User: The target is a DUF3783 domain-containing protein from Clostridia, with this sequence: MGKKVLLYEFKGIRLGQVHKALEKLPFEIRVVERQEYWMTLGYLAGLEGSPALGKRYDGPGMEQEMVVFAGFVGDDIDKTLKAFRENGLAGVGLKAVLTETNKNWNSLQLFEELKKEHAQMHGK

The starting design is a 94-residue minibinder: SRPLTGEERAEYERNRAELAARLGISLEDADTLLAAMREGRYQMFINDLDPDDEASSVYRIFFAGVTVFFNIEEIDLLYKVFEAYAAIEEEKAQ

Modelled complex:
Amino acid sequence: MGKKVLLYEFKGIRLGQVHKALEKLPFEIRVVERQEYWMTLGYLAGLEGSPALGKRYDGPGMEQEMVVFAGFVGDDIDKTLKAFRENGLAGVGLKAVLTETNKNWNSLQLFEELKKEHAQMHGK
Amino acid sequence: SRPLTGEERAEYERNRAELAARLGISLEDADTLLAAMREGRYQMFINDLDPDDEASSVYRIFFAGVTVFFNIEEIDLLYKVFEAYAAIEEEKAQ
């Protein structure tokens, strides 16, 4: 599996900042569109054999930026977080790693878990 | 991948012991974490508690029903230990 960064709810200037932050890093950027939110994370990341379980999603967006790191090893996360800080993106609150545990989740399931954990870490 | 040298295996053992000590967990729990990572049976969430302070990043890892929190130094050590662990496990599978 190649190294991918799945982006959720980045718009306008913020999306441009991510592209600039990651331009020198060997990661493929996958911008996940709202209508894809029911697809499995593994499918969106291009994992071989991951089923495309979801249909077109027509509900509301997530209302927060989210990032999923797929295929990352070694210091890949540290490099990415540094690049984000250097490009005005230090405030992205919802970040997770794609694993065997969550590869068959859809993006909405992951978002709900990240929101819950993020609220606990920040006292809300 | 190649077999680790005796020196590399000794370094792995020291780093694994340091990891366990820093996290306040047993060597058995450290081994459980490493196995979970190799199998992908874990979650990792990353929080920047202070966006202006890189040392404030917290890595929450959930595995085998338990949660452990790592700072950046501990996560760096974890990945170094895991690289050696994975090489050892691949050697056994050959």
């Amino acid at each position: 599996m190649g190294k991918k960064v799945l982006l959720y709810e980045f718009k306008g200037i913020r999306l441009g900042q991510v592209h600039k932050a990651l331009e020198k890093l060997p990661f493929e950027i996958r911008v996940v569109e709202r209508q894809e939110y029911w697809m499995t994370l593994g499918y969106l990341a291009g994992l071989e054999g991951s089923p495309a379980l979801g249909k077109r999603y027509d509900g509301p967006g997530m209302e927060q930026e989210m990032v999923v790191f797929a295929g990352f090893v070694g210091d890949d996360i540290d490099k990415t977080l540094k690049a984000f800080r250097e490009n005005g993106l230090a405030g992205v609150g919802l970040k997770a790693v794609l694993t065997e545990t969550n590869k068959n989740w859809n993006s909405l399931q992951l978002f709900e878990e990240l929101k819950k954990e993020h609220a606990q870490m920040h006292g809300k | 991948s190649r077999p680790l040298t005796g020196e590399e295996r000794a370094e792995y053992e020291r780093n694994r012991a340091e990891l366990a000590a820093r996290l306040g967990i047993s060597l058995e729990d450290a081994d459980t974490l490493l196995a979970a990572m190799r199998e992908g049976r874990y979650q990792m969430f990353i929080n920047d508690l202070d966006p202006d302070d890189e040392a404030s990043s917290v890595y929450r890892i959930f595995f085998a029903g338990v949660t452990v929190f790592f700072n950046i130094e501990e996560i760096d050590l974890l990945y170094k230990v895991f690289e050696a662990y994975a090489a050892i496990e691949e050697e056994k599978a050959q």

Where does it sit on the target?

Model: The binder's first strand pairs with a target strand, M44 and I46 making backbone hydrogen bonds to target V97 and K95. The preceding binder loop meets target T99 to T101. On either side lie target helices, one bearing I77, D78 and R85, the other E113, L114, E117 and M121. All structures and binding outcomes here come from computation rather than measurement.

User: What does the binder change D76E do in the first round?

Model: D76, in the binder's third helix, lies near the like charge of target D78. The change is predicted to be tolerated, without gain, so the starting design remains the current lead. Glutamate keeps a negative charge beside D78.

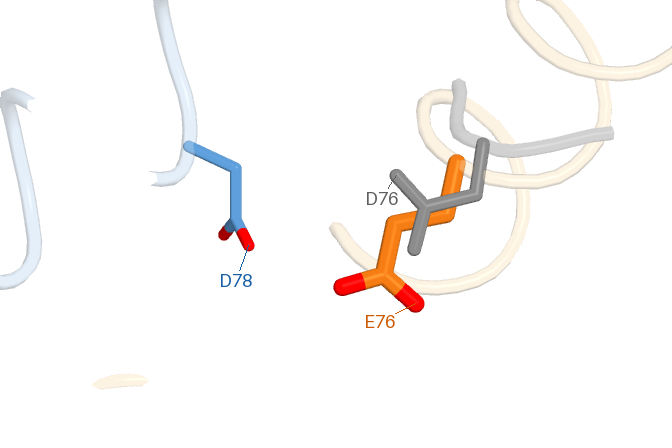
D76E beside target D78, with the old side chain gray, the new one orange and target residues blue. Only one of the repeated predictions is pictured each time, with dashes for its possible hydrogen bonds; the text counts only contacts that most of the models share.

User: And R41Q?

Model: Binder R41, in the loop before the first strand, only grazes target T101. Glutamine is predicted to be neutral and is not kept. It brushes target E100 and T101, and the result suggests that the positive charge is dispensable.

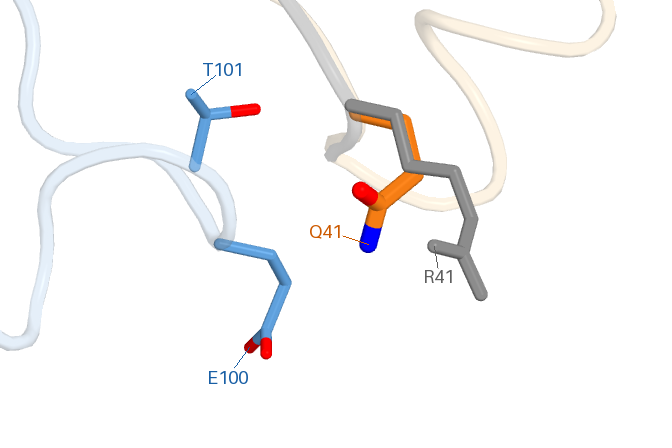
R41Q with target E100 and T101.

User: What about its neighbor, with Y42S?

Model: Binder Y42 rests against target T99, and its backbone hydrogen-bonds to T99 and T101. Serine is predicted to be severely damaging. The binder can no longer be placed reliably, perhaps because so small a side chain leaves the loop unsupported.

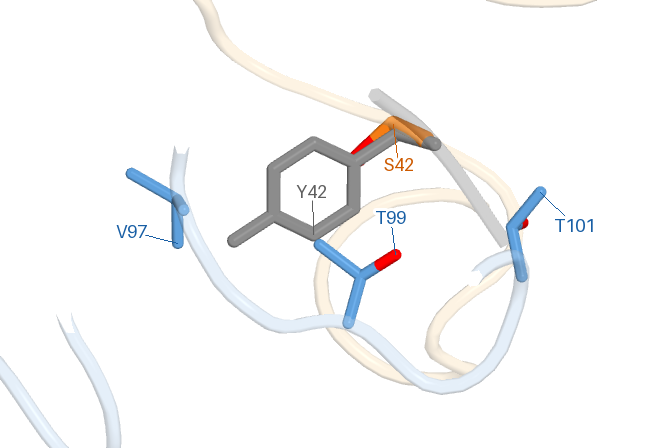
Y42S laid onto the earlier design's pose, with target V97, T99 and T101.

User: How does S57R fare?

Model: S57, on the binder's second strand, has no lasting contact with the target. Arginine is predicted to boost binding greatly, and this variant becomes the current lead. R57 forms a salt bridge with target D78 and lies against L81. Its length probably lets it serve both the acid and the hydrophobic patch, outweighing the nearby positive charge of target R85.

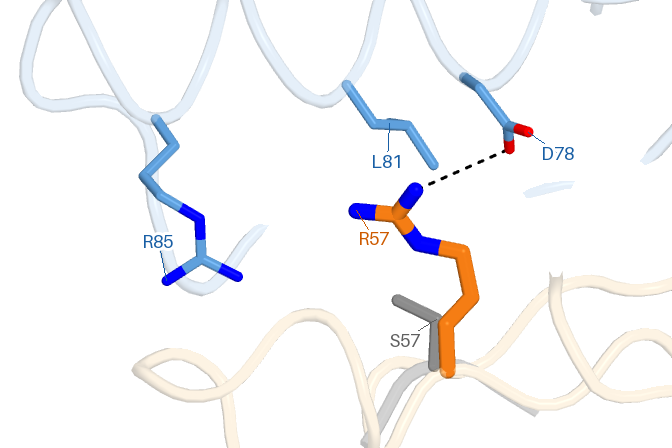
S57R with target D78, L81 and R85.

User: What happens with N47R?

Model: N47, on the binder's first strand, hydrogen-bonds to target E117 and touches M121. The change is computed to be unfavorable. Arginine lies against target H118 and M121 but gives up the hydrogen bond, and binder D48 loses its salt bridge to target K95. A positive charge may be unwelcome near that lysine.

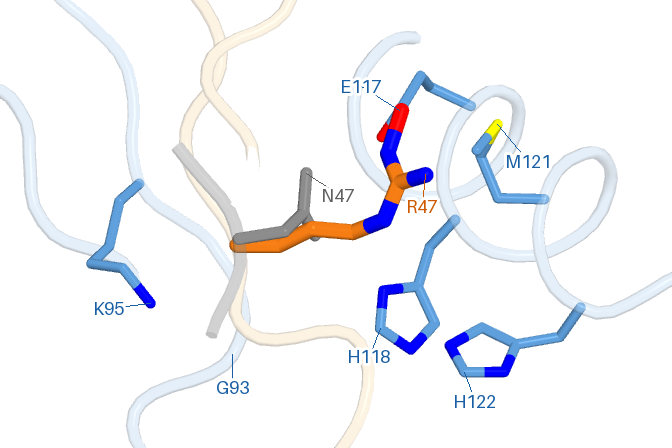
N47R with target K95, E117, H118 and M121.

User: And D76P?

Model: Binder D76 still sits near target D78. Proline is predicted to be tolerated but brings no advantage, so aspartate stays. P76 makes no steady target contact, while binder I72 now meets D78. The repulsion may be minor, or its relief may be offset by proline's cost in a helix.

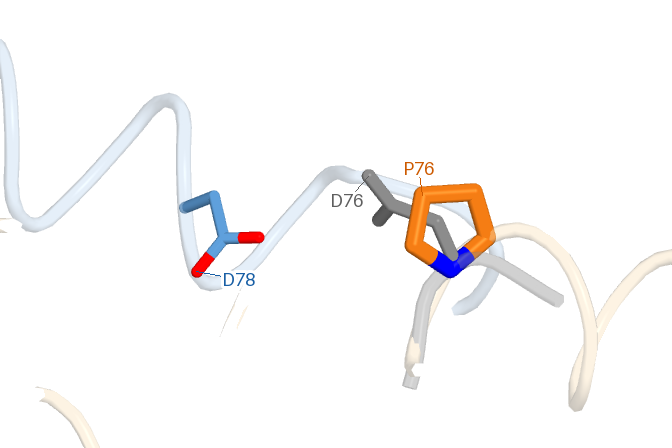
D76P with target D78.

User: What does P51F do?

Model: Binder P51, in the loop after the first strand, touches target A90, and its backbone hydrogen-bonds to R85. Phenylalanine is predicted to diminish binding. It trades those contacts for target G91 and V92, and the loop may miss proline's rigidity.

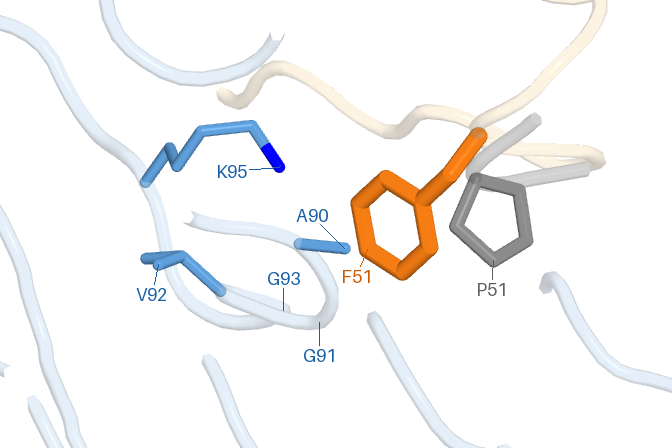
P51F with target A90, G91 and V92.

User: How about Y42L?

Model: Binder Y42 leans on target T99, with backbone bonds to T99 and T101. This round is computed to be strongly unfavorable. Leucine preserves all those interactions, so the contacts do not explain the loss. The flat ring may support the loop in a way that a branched side chain cannot.

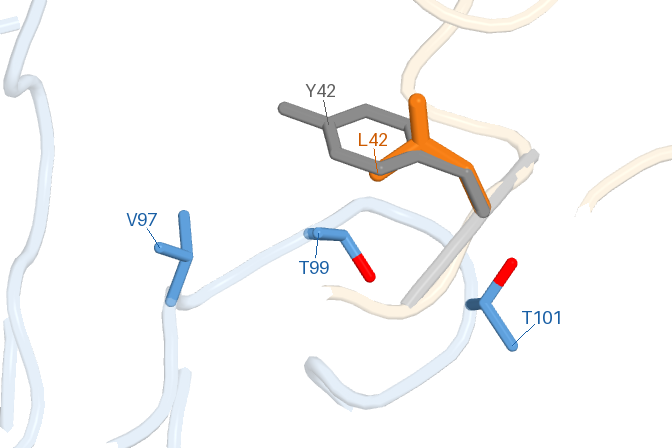
Y42L with target V97, T99 and T101.

User: And Y42H?

Model: Replacing the same tyrosine, at target T99 and T101, with histidine is predicted to be damaging, though less so than serine or leucine. The contacts again persist. Histidine is flat and aromatic, so it plausibly fills part of tyrosine's role. The current lead keeps Y42.

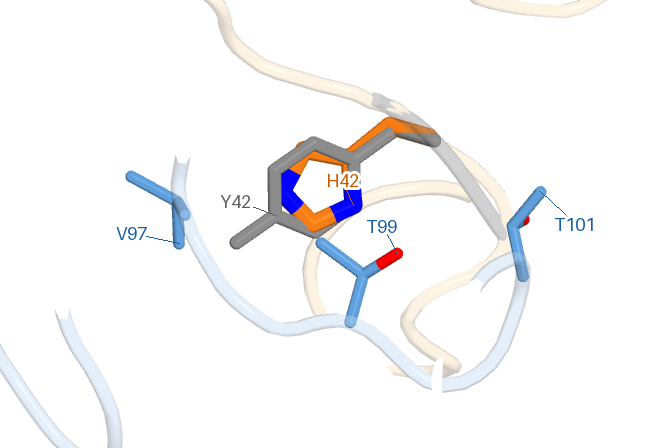
Y42H with target V97, T99 and T101.

User: What comes of R57Y?

Model: Binder R57 pairs with target D78 and touches L81, close to R85. Tyrosine is predicted to diminish binding sharply. It retains L81 and both touches and hydrogen-bonds to R85, but the salt bridge disappears, as does binder Y59's hydrogen bond to D78. With serine also much poorer, charge pairing seems to matter more than bulk.

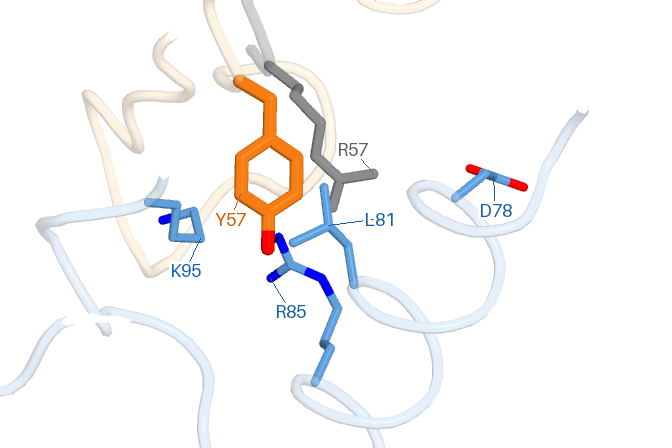
R57Y with target D78, L81, R85 and K95.

User: What about Y79W?

Model: Y79, in the binder's third helix, covers target loop residues V73 and G74. Tryptophan is predicted to be advantageous and joins R57 in the current lead. It keeps both contacts and adds a hydrogen bond to the G74 backbone. Glycine leaves its backbone accessible, which probably suits a broad ring carrying an NH donor.

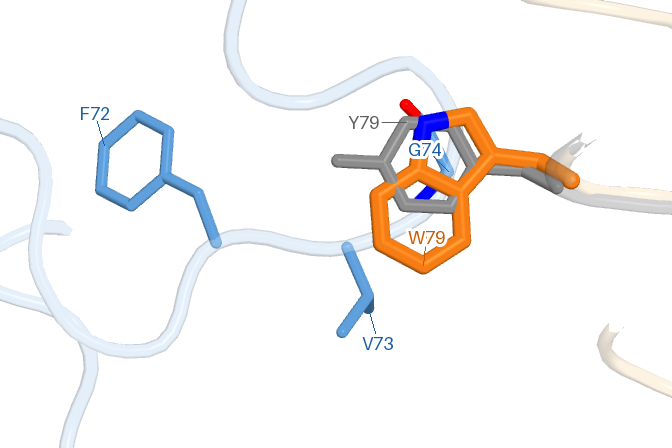
Y79W with target F72, V73 and G74.

User: How does R41M turn out?

Model: Binder R41 has only a glancing contact with target T101. Methionine is computed to be highly unfavorable, leaving no dependable placement for the binder. That faint contact does not explain it. Since glutamine is tolerated, this loop position may need polarity rather than charge.

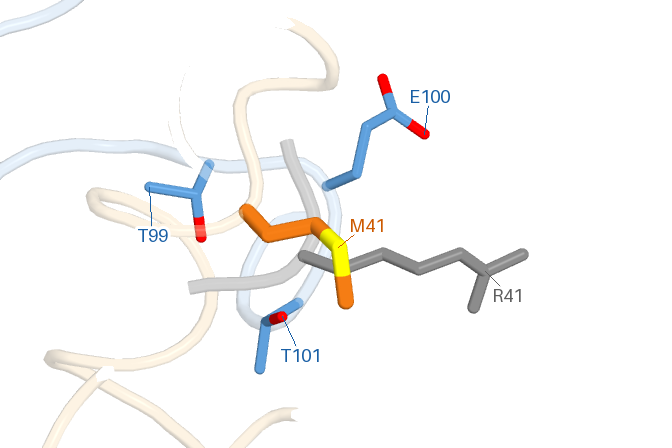
R41M laid onto the earlier design's pose, with target T99, E100 and T101.

User: And G40L?

Model: The backbone of binder G40 hydrogen-bonds to the backbone of target E100 and T101. Leucine is predicted to be very damaging, and the arrangement of the complex becomes uncertain. Glycine can adopt backbone angles and fit spaces that other residues cannot, so leucine probably distorts or crowds the loop.

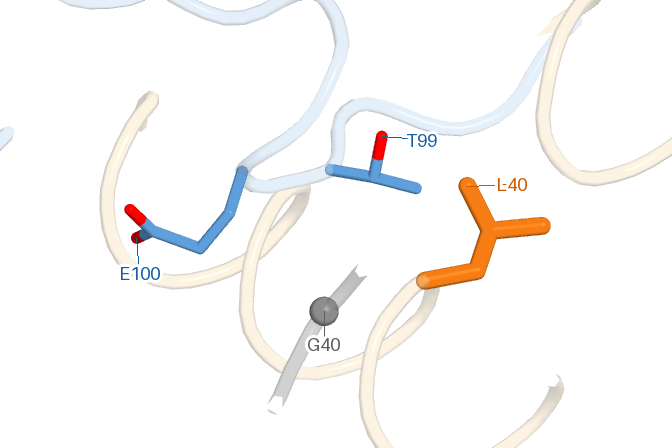
G40L laid onto the earlier design's pose, with target T99 and E100.

User: What does I75N do?

Model: I75, in the binder's third helix, makes no consistent target contact. Asparagine is computed to be favorable and is carried forward with R57 and W79. Its amide hydrogen-bonds to the backbone of target G74, which isoleucine's side chain cannot do, and this likely helps seat the helix. Elsewhere, binder I46 and I72 gain contacts with target I77 and D78, and binder E54 forms a salt bridge to R85 while binder D48 loses its own to K95.

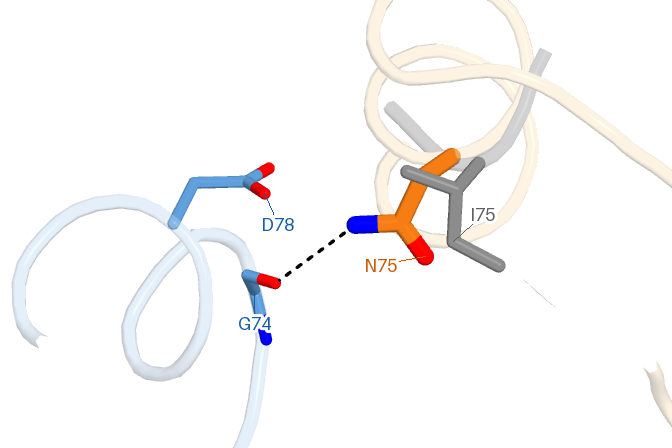
I75N with target G74 and D78.

User: How about M44F?

Model: Binder M44 pairs with target V97 through the backbone and also rests against it. The change is predicted to diminish binding substantially. Phenylalanine keeps the pairing and reaches target I77, but binder Y59, I72 and N75 lose their respective contacts with I77, D78 and G74. The rigid ring may push its neighbors away where flexible methionine fits among them.

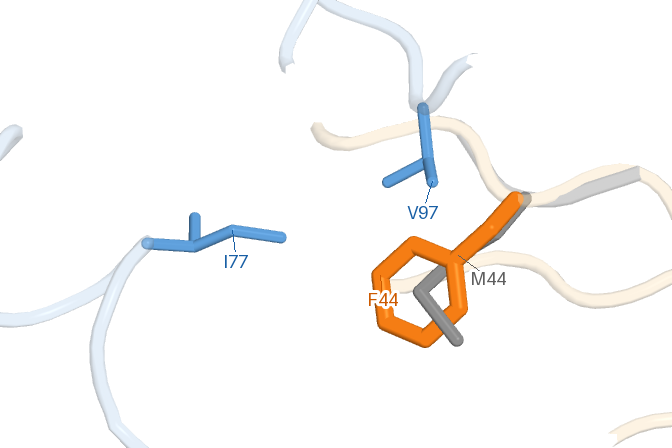
M44F with target I77 and V97.

User: What happens with N47F?

Model: In the current lead, N47 touches only target M121. Phenylalanine is predicted to be tolerated, with no real improvement, and is not adopted. It spreads across target L114, E117, H118 and M121, and binder D48 regains its bridge to K95, but binder R60 loses a hydrogen bond to target Q120. The gains and losses may cancel.

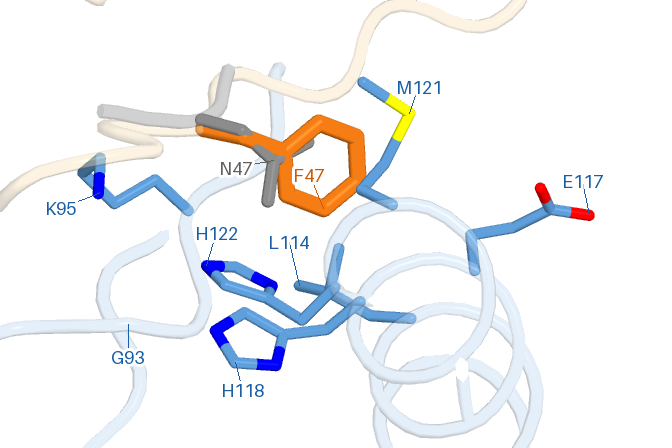
N47F with target L114, E117, H118 and M121.

User: And F45K?

Model: F45, on the binder's first strand, nestles among target A96, E113, L114 and E117. Lysine is predicted to be damaging, even though it forms salt bridges with both glutamates and still touches L114. Those bridges probably cannot repay the lost ring packing and the cost of partly burying a charge.

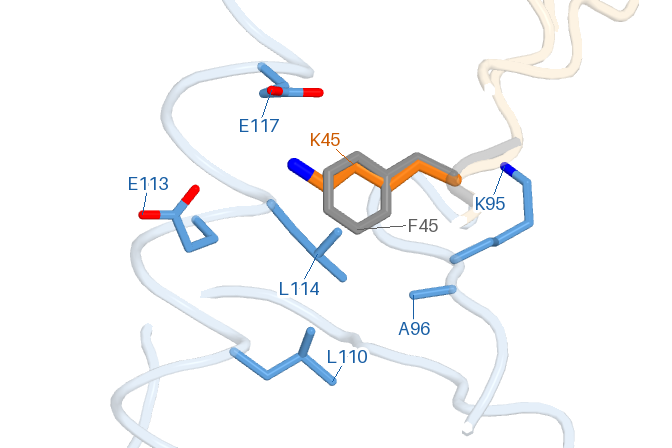
F45K with target A96, E113, L114 and E117.

User: What about W79T?

Model: Binder W79 lies over target V73 and G74. Threonine is computed to be markedly unfavorable. It reaches only G74, binder N75 loses its hydrogen bond there, and binder I46 and Y59 lose contact with target I77. A large ring seems to steady this whole side of the interface.

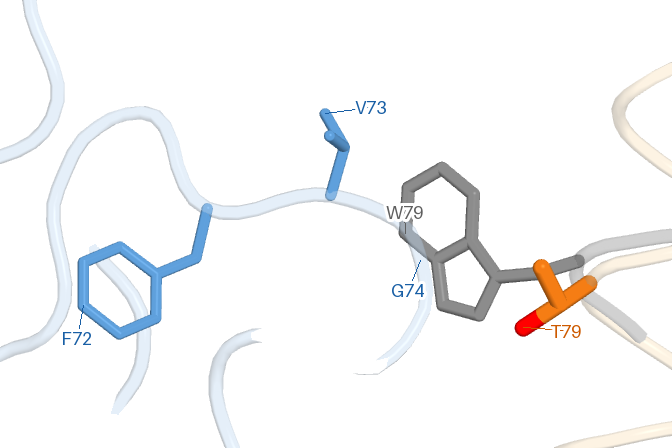
W79T with target F72, V73 and G74.

User: How does P51M fare?

Model: In the current lead, P51 just skims target A90 and G91. Methionine is predicted to diminish binding. It settles against target R85, while binder E54 loses its salt bridge to that residue and binder L49 leaves target M121. As with phenylalanine, the likely cause is losing proline's restraint on the loop.

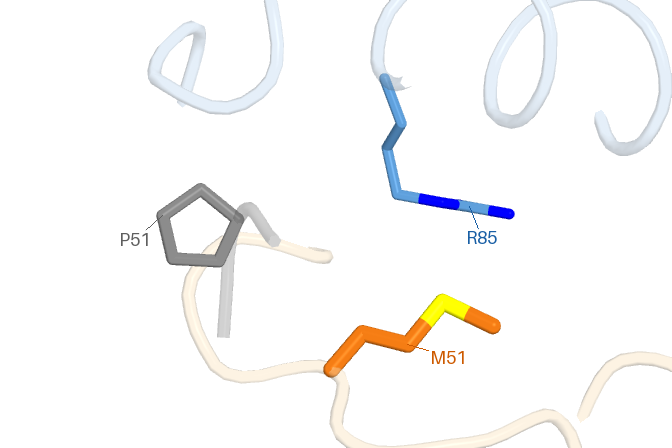
P51M with target R85, the old binder laid onto the new pose.

User: Which design ranks highest overall?

Model: The S57R/I75N/Y79W variant does. Together these changes are predicted to boost binding greatly over the start, and the interface is modelled with confidence.

Its sequence is: SRPLTGEERAEYERNRAELAARLGISLEDADTLLAAMREGRYQMFINDLDPDDEASRVYRIFFAGVTVFFNIEENDLLWKVFEAYAAIEEEKAQ

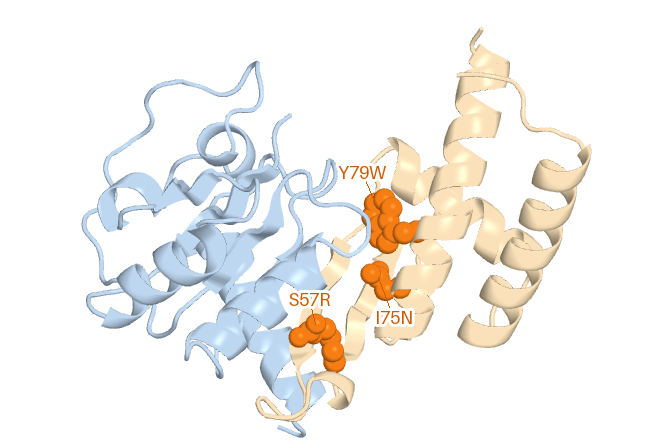
The whole final complex, target pale blue and binder pale orange, with the S57R/I75N/Y79W side chains as orange spheres.

User: What does this target want from a binder?

Model: The predictions favor a strand paired with target K95 and V97 and carrying hydrophobic side chains: flexible methionine at binder position 44, phenylalanine at 45 against target A96 and L114, and I46, which no round varies, against target F69 and I77. In the binder's flanking loops they favor glycine at 40, a polar residue at 41, tyrosine at 42 and proline at 51.

Beyond that strand, they favor a long, positive side chain at binder position 57 for target D78 and L81, a hydrogen-bonding amide at 75 for the target G74 backbone, and a large aromatic at 79, preferably tryptophan, over target V73 and G74. Binder position 76 accepts glutamate or proline, and 47 accepts phenylalanine.

They disfavor the positive residues tried at binder positions 45 and 47, a rigid ring at 44, a small side chain at 79, and giving up the arginine at 57. They also argue against swapping the favored loop residues for hydrophobic ones, even where the original hardly meets the target.